Client: The target is a phage XkdN-like protein from Bacillota, possibly just one domain of it, and the binder is a nanobody.

Target sequence: MIEKLKLKVPIDINGETVNEIPYDFDVLTAKDKINVGKKFKAAGFTGSVQELDPDYHLFIFAEAVIKADKNITEQDVMRMSMKDTITASSLVRNYFFLDSEEFYRTITSEEESPK

Starting nanobody: DVQLVESGGGLVQAGGSLRVSCAASGRTSNVQNMGWFRQAPGKEREFVAAINLRSGSTYYADSVKGRFTISRDSAKNTVYLQMNSLKPEDTAVYYCAAGAITDPLYLGDEDFVQYWGQGTQVTVSS

A model of the two together, with the target as the first chain:
Amino acid sequence: MIEKLKLKVPIDINGETVNEIPYDFDVLTAKDKINVGKKFKAAGFTGSVQELDPDYHLFIFAEAVIKADKNITEQDVMRMSMKDTITASSLVRNYFFLDSEEFYRTITSEEESPK
Amino acid sequence: DVQLVESGGGLVQAGGSLRVSCAASGRTSNVQNMGWFRQAPGKEREFVAAINLRSGSTYYADSVKGRFTISRDSAKNTVYLQMNSLKPEDTAVYYCAAGAITDPLYLGDEDFVQYWGQGTQVTVSS
């Protein structure tokens, strides 16, 4: 289902100023996750746990935007303000990765408590 | 999309108590925090309180600490604001607010409020 992110700071897309950007999480596939992961690594993000990384979440958000409107590019999404970017990354985390985050914290806490 | 519906506002005498509630519906996975802002006539809207729906962590404005308590019913995607020891300066429209970021501190910044309710009037008479 296509949803809209209301931007606090408008951006220009295709010569028009917009204050919202469409995205659709429900059409993303396992292939999309893998392909975004490859793009993420190619951008220099090679030492992180992807599913916990807010920057990876932003790459996933950009893919969901492109799936909702093929006239919008990843470069358009990367022009969003820092605050709108933080919100976008959080939307992805909440929808796809929240359970993974809890699991990782559990494992990390046990390793940090050796006794 | 998410809709927020407030209820429970009204008129109360100074020193009294009132409880307001806000129910979220729609794509509630987009919401990690819910909370309250208020706006008195002629003043800027100000933060009141926020709560994380999963953890129960809370954050309060200094002006309401000790008098107001925010709580949640996670099963109903509903938050409550219990307002005790009410003063005339608490008179305002109380707006439900919701956001995606886990730390409820972020809801104190309107730039991280993703969804707003329509507001409910609270009037405290002297």
């Amino acid at each position: 289902m296509i949803e809209k992110l209301k931007l606090k700071v408008p951006i220009d897309i295709n010569g028009e100023t917009v204050n919202e950007i469409p995205y659709d999480f429900d059409v993303l596939t396992a292939k999309d996750k893998i392909n975004v992961g490859k793009k993420f690594k190619a951008a220099g993000f090679t030492g992180s746990v992807q599913e916990l990384d807010p920057d990876y979440h932003l790459f996933i958000f950009a893919e969901a935007v492109i799936k909702a409107d093929k006239n919008i590019t990843e470069q358009d999404v990367m022009r969003m303000s820092m605050k709108d970017t933080i919100t976008a990354s959080s939307l992805v985390r909440n929808y796809f990765f929240l359970d993974s985050e809890e699991f990782y914290r559990t494992i990390t806490s046990e390793e940090e408590s050796p006794k | 999309d998410v809709q927020l519906v407030e209820s429970g506002g009204g008129l109360v005498q100074a020193g009294g108590s009132l409880r307001v509630s806000c129910a979220a519906s729609g794509r509630t996975s987009n919401v990690q925090n819910m909370g309250w802002f208020r706006q008195a006539p002629g003043k800027e809207r100000e933060f009141v309180a926020a709560i994380n729906l999963r953890s129960g962590s809370t954050y309060y404005a200094d002006s309401v600490k000790g008098r107001f308590t925010i709580s949640r019913d996670s099963a109903k995607n509903t938050v409550y604001l219990q307002m005790n020891s009410l003063k005339p300066e608490d008179t305002a429209v109380y707006y439900c607010a919701a956001g995606a970021i886990t730390d409820p501190l972020y809801l104190g910044d309107e730039d991280f409020v993703q969804y707003w309710g329509q507001g409910t009037q609270v009037t405290v008479s002297s």

How does the starting design sit?

Consultant: All structures here are computed, and every change in binding reflects how a prediction model rates that variant's interface, not a measurement. Numbering runs sequentially along each chain, without an antibody scheme.

The nanobody lies mainly against a helical stretch of the target. In CDR3, Ile101 and Phe112 pack against target Ile86, Thr102 hydrogen-bonds to target Arg93, and Asp109 and Asp111 form salt bridges with target Lys83. In CDR1, Arg27 reaches target Glu3, Asp26 and Tyr95, while Asn30 rests on target Leu91. CDR2 contributes Arg54, against target Leu98.

Client: What does Arg27Tyr do in CDR1?

Consultant: The mutant is expected to bind about as well as the starting design, which stays. Tyrosine gives up the salt bridges to target Glu3 and Asp26 but still packs against Glu3 and Tyr95, and binder Asn30 gains a hydrogen bond to target Tyr23. The positive charge seems dispensable.

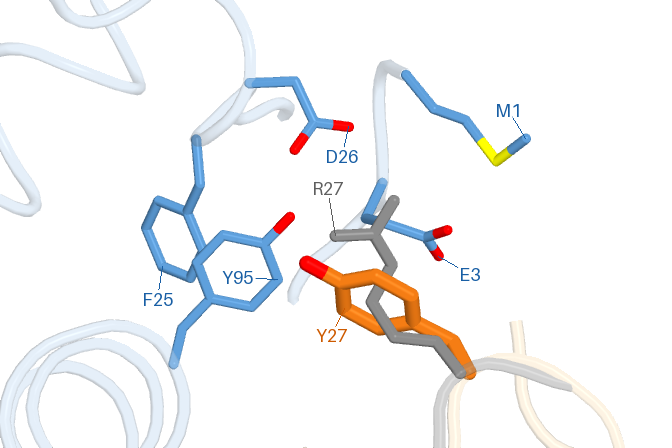
Arg27Tyr near target Glu3, Asp26 and Tyr95, with the old side chain gray, the new one orange and target residues blue. The close-ups each come from a single predicted structure, whose polar contacts are dashed; the description keeps to bonds found in a majority of the models.

Client: And Ile101Phe, in CDR3?

Consultant: That is expected to be a weaker binder, so isoleucine stays. It packs against target Ile86, whereas with phenylalanine the model cannot place the nanobody reliably. The ring may be too bulky so close to the helix.

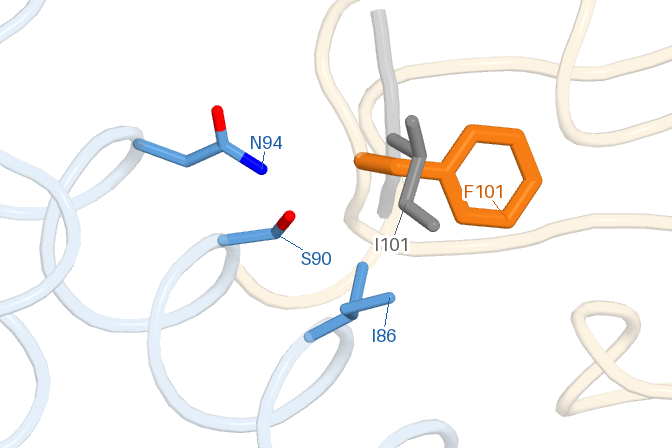
Ile101Phe with target Ile86, Ser90 and Asn94.

Client: What about Arg27Tyr together with Thr102Glu in CDR3?

Consultant: The pair is expected to make a stronger binder and becomes the best design so far. Tyr27 lies against target Met1, Glu3 and Tyr95. At binder position 102, a hydrogen bond to target Arg93 gives way to packing and a salt bridge, despite the like charge of target Glu101 nearby. Since Arg27Tyr alone changes little, the glutamate probably drives the gain.

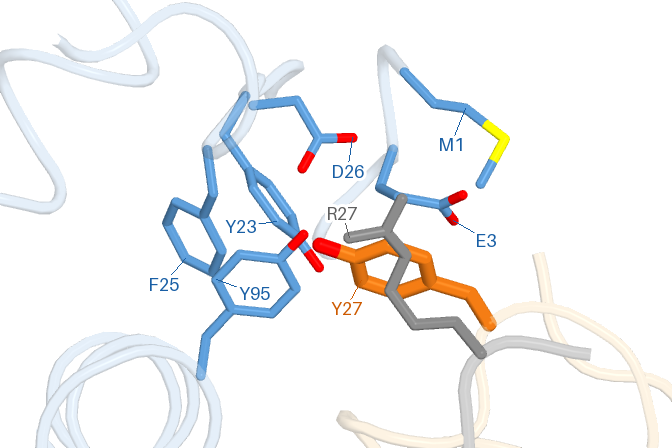
Arg27Tyr with target Met1, Glu3, Asp26 and Tyr95.

Client: How does Val31Ile fare in CDR1?

Consultant: Binding is expected to be essentially unchanged, and valine stays. Neither side chain makes lasting contact with the target, so the extra carbon has little to act on.

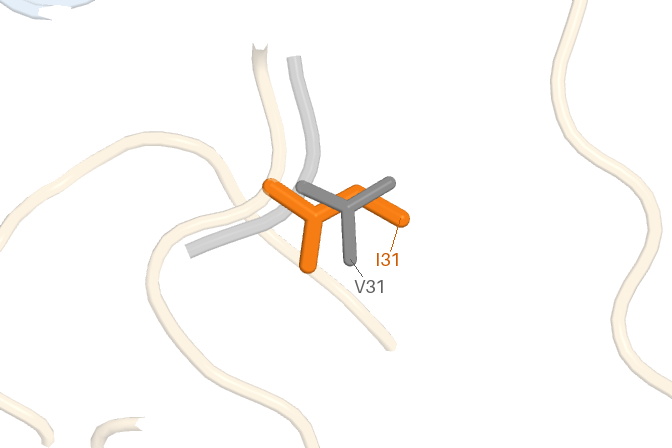
Val31Ile, with no target residue close enough to be drawn.

Client: What happens with Ile101Pro?

Consultant: This mutant is expected to be a stronger binder, and it is carried forward. Where isoleucine meets target Ile86, proline sits against Ser90, and binder Tyr106 now packs on Ile86. Proline is compact and restricts the backbone, so it may hold CDR3 in a suitable shape without the bulk of phenylalanine.

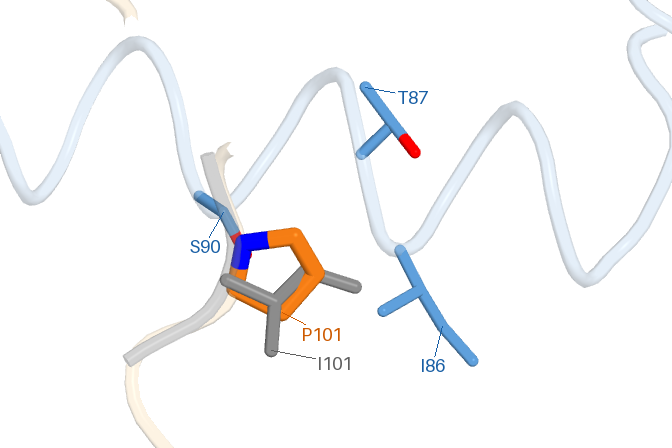
Ile101Pro with target Ile86, Thr87 and Ser90.

Client: And Gln114Tyr, near the end of CDR3?

Consultant: A much weaker binder is expected, so it is dropped. Glutamine rests against target Thr87, but with tyrosine no dependable pose emerges. There may be too little room for an aromatic ring.

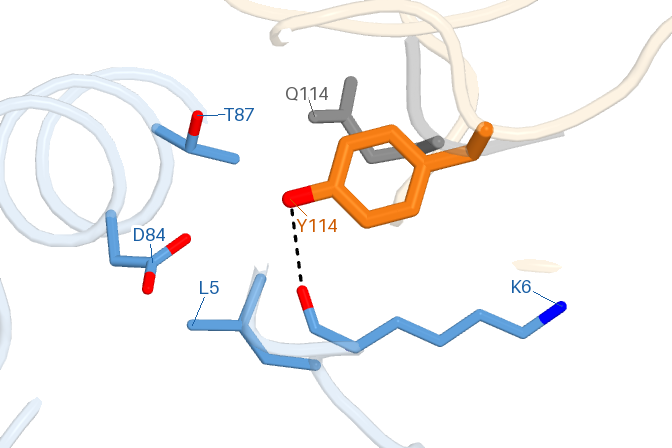
Gln114Tyr with target Leu5, Lys6, Asp84 and Thr87.

Client: What about Phe112Leu, in the same loop?

Consultant: It is also expected to be a much weaker binder, and phenylalanine stays. The ring packs against target Lys83 and Ile86; with leucine, the nanobody's placement becomes uncertain. A broad, flat surface may be needed to cover those side chains or to support the loop.

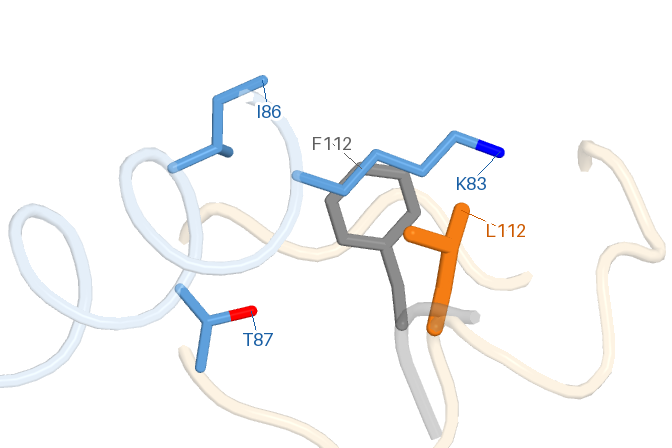
Phe112Leu laid onto the earlier design's pose, with target Lys83, Ile86 and Thr87.

Client: What does Asn30Val do in CDR1?

Consultant: It is expected to give a stronger binder, now the best design so far. Asparagine hydrogen-bonds to target Tyr23 and touches Leu91. Valine loses that bond but nestles among target Phe25, Leu91 and Tyr95, with its backbone hydrogen-bonding to Asn94. Binder Ala100 also gains contact with target Ser90. A small nonpolar residue plausibly settles into this hydrophobic patch more easily than an amide.

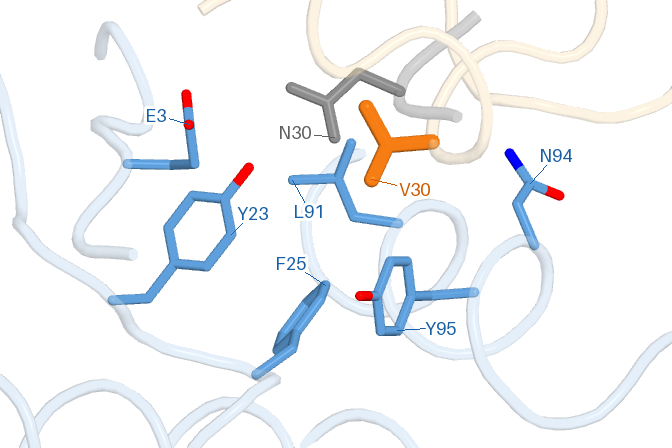
Asn30Val with target Tyr23, Phe25, Leu91, Asn94 and Tyr95.

Client: And Tyr27Pro?

Consultant: Expect a much weaker binder, so tyrosine is kept. Its packing against target Glu3, Phe25 and Tyr95 disappears, and proline makes no steady contact in exchange. Binder Val30 also loses touch with target Phe25 and Tyr95. Proline probably lacks the reach of arginine or tyrosine and may reshape CDR1.

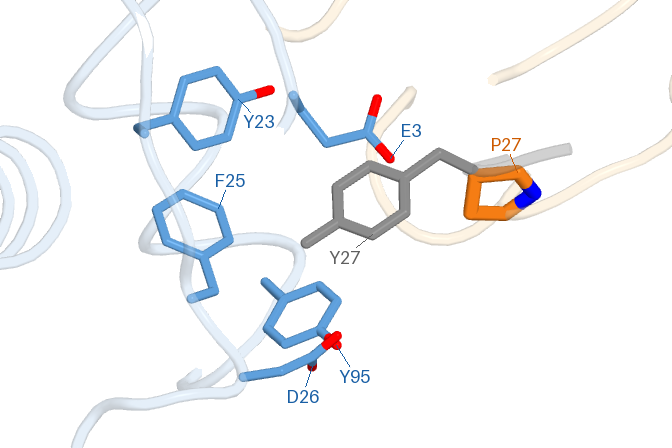
Tyr27Pro with target Glu3, Phe25 and Tyr95.

Client: What if Glu102Thr restores the binder's original residue?

Consultant: The reversion is expected to be a weaker binder, and glutamate remains. Packing and a salt bridge with target Arg93 are reduced to a hydrogen bond. Binder Gln114 gains a hydrogen bond to target Thr87, while Val30 loses contact with target Phe25. This single mutation isolates the value of the glutamate, most likely its charge pairing.

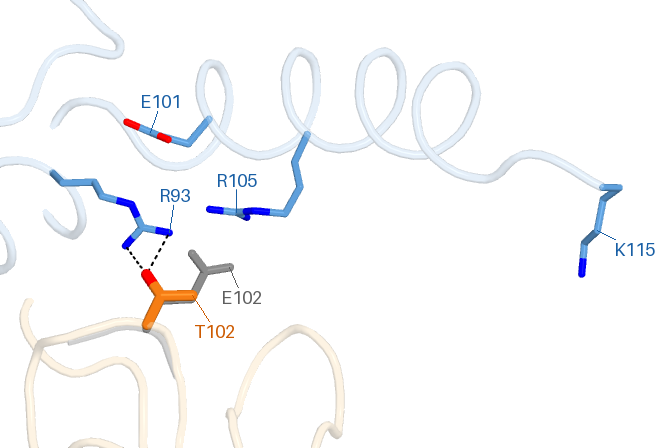
Glu102Thr with target Arg93, Glu101 and Arg105.

Client: How about Leu105Glu with Gln114Leu, both in CDR3?

Consultant: Together they are expected to yield a stronger binder, and both are carried forward. Position 105 has no steady target contact before or after. Gln114 only grazes target Lys4, Leu5, Lys6 and Thr87 in the preceding design, whereas leucine packs against Thr87, though binder Val30 loses contact with target Phe25. Leucine may fit where tyrosine is too large, but neither mutation is tested alone, so the credit stays with the pair.

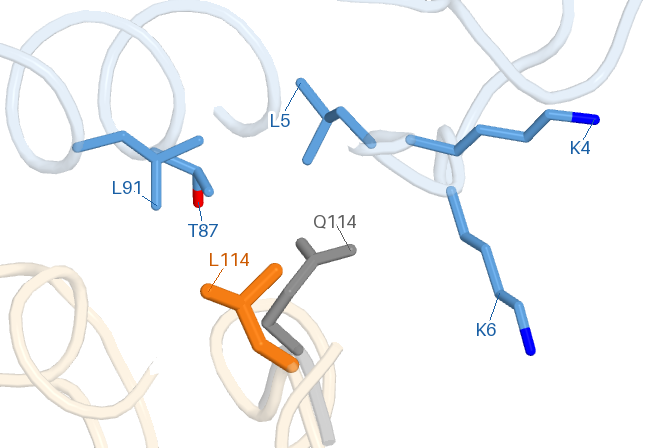
Gln114Leu with target Lys4, Leu5, Lys6, Thr87 and Leu91.

Client: And Arg54Leu in CDR2 with Glu110Tyr in CDR3?

Consultant: The mutant is expected to be a comparable binder, and neither mutation is kept. Arg54 packs on target Leu98 and forms salt bridges with target Asp99 and Glu102, while leucine merely brushes Leu98. Position 110 hardly reaches target Lys8 either way, and binder Gln32 loses its packing on target Asn94. The contacts don't explain why these losses cost so little.

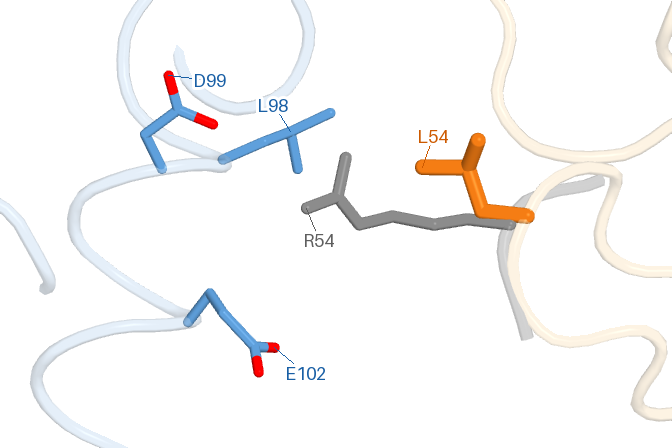
Arg54Leu with target Leu98, Asp99 and Glu102.

Client: What about Pro101Ala with Leu114Trp?

Consultant: That combination is expected to be a far weaker binder and is set aside. Pro101 packs against target Ile86 and Ser90, and Leu114 against Thr87, but the mutant has no trustworthy pose. Crowding by tryptophan would fit the tyrosine result at 114, although losing proline could matter too.

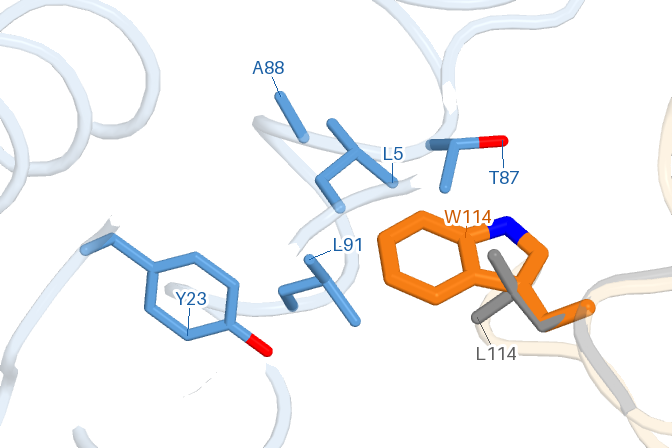
Leu114Trp laid onto the earlier design's pose, with target Leu5, Tyr23, Thr87 and Leu91.

Client: What comes of Val30Ala with Val31Ile?

Consultant: No real change in binding is expected, so both valines stay. Alanine loses the packing on target Leu91 and Tyr95 but keeps the backbone hydrogen bond to Asn94, which position 31 only skims in either form. Valine's advantage over asparagine may therefore owe more to backbone placement, or to removing the amide, than to extra packing.

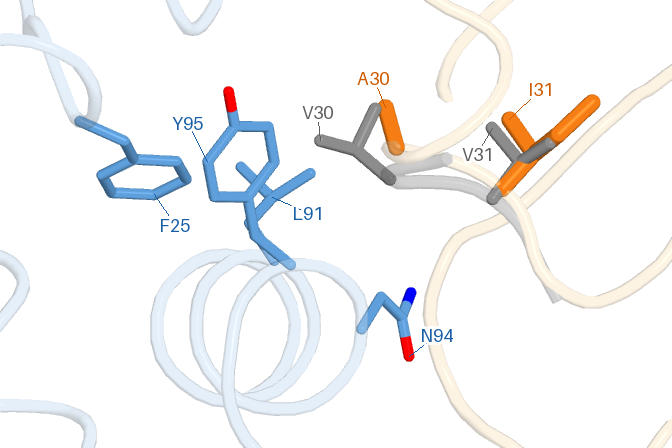
Val30Ala and Val31Ile with target Phe25, Leu91, Asn94 and Tyr95.

Client: And Tyr27His with Ala100Pro in CDR3?

Consultant: A weaker binder is expected, and the best design so far stands. Histidine replaces packing on target Glu3, Tyr23 and Tyr95 with a hydrogen bond to Glu3. Pro100 keeps alanine's contact with target Ser90 and backbone bond to Asn94, and adds Thr87 and Leu91. Binder Leu114 also reaches target Leu91. The lost packing at 27 may outweigh these additions, but either mutation could be responsible.

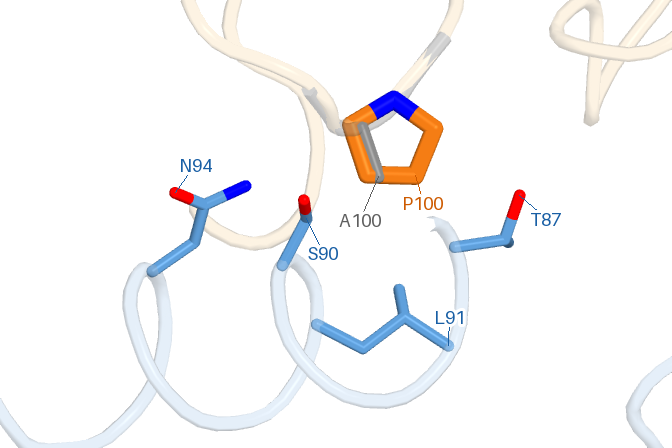
Ala100Pro with target Thr87, Ser90, Leu91 and Asn94.

Client: What about Ser29Trp with Val31Asn, both in CDR1?

Consultant: This mutant is expected to be a weaker binder and is not kept. Serine scarcely meets target Asn94 and Tyr95, whereas tryptophan packs against Phe25 and Tyr95. Position 31 loses its faint contact with target Asn94. Binder Tyr27 comes off target Tyr95, and binder Asp1 loses its backbone hydrogen bond to target Glu3. Tryptophan may displace its neighbor, though the two mutations cannot be separated.

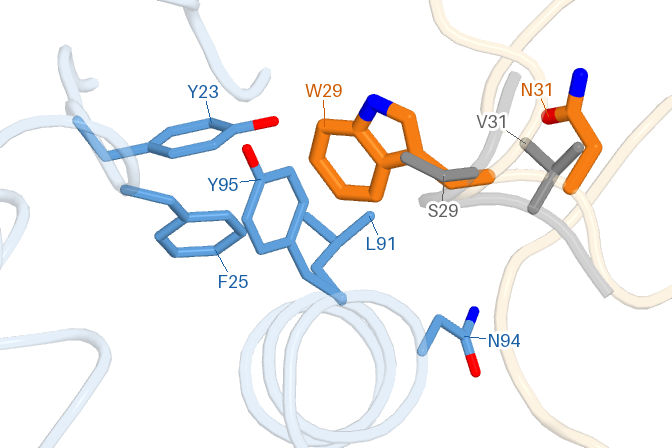
Ser29Trp and Val31Asn with target Phe25, Asn94 and Tyr95.

Client: Which design comes out best overall?

Consultant: The one carrying Arg27Tyr, Asn30Val, Ile101Pro, Thr102Glu, Leu105Glu and Gln114Leu. It is expected to be a much stronger binder than the start, and its interface is predicted with confidence.

Final sequence: DVQLVESGGGLVQAGGSLRVSCAASGYTSVVQNMGWFRQAPGKEREFVAAINLRSGSTYYADSVKGRFTISRDSAKNTVYLQMNSLKPEDTAVYYCAAGAPEDPEYLGDEDFVLYWGQGTQVTVSS

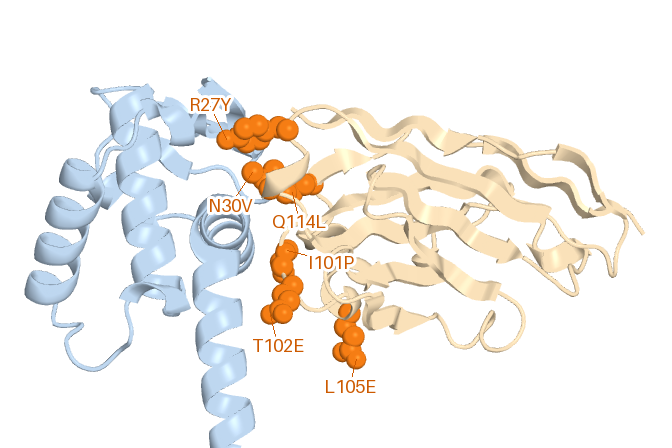
The whole final complex, with the target pale blue, the binder pale orange and side chains that differ from the start as orange spheres.

Client: So what does this target want from a binder?

Consultant: The predictions favor a close fit of CDR3 along the target helix from Lys83 to Asn94. That means a compact proline at binder position 101 against target Ile86 and Ser90, glutamate at 102 pairing with target Arg93 and Arg105, and phenylalanine at 112 over target Lys83 and Ile86. Leucine at 114 suits target Thr87, with the caveat that it arrives alongside Glu105. Binder Asp109 and Asp111 pair with target Lys83, but their importance is untested.

In CDR1, the predictions favor a long or large side chain at 27, tyrosine or arginine, reaching target Glu3 and Tyr95. Position 30 suits a small nonpolar residue whose backbone can bond to target Asn94.

They disfavor aromatic rings at 101 and 114, leucine at 112 and proline at 27. Extra contacts alone are no guide: the mutants with Trp29 or Pro100 gain packing, yet both pull position 27 off target Tyr95 and are expected to be weaker binders.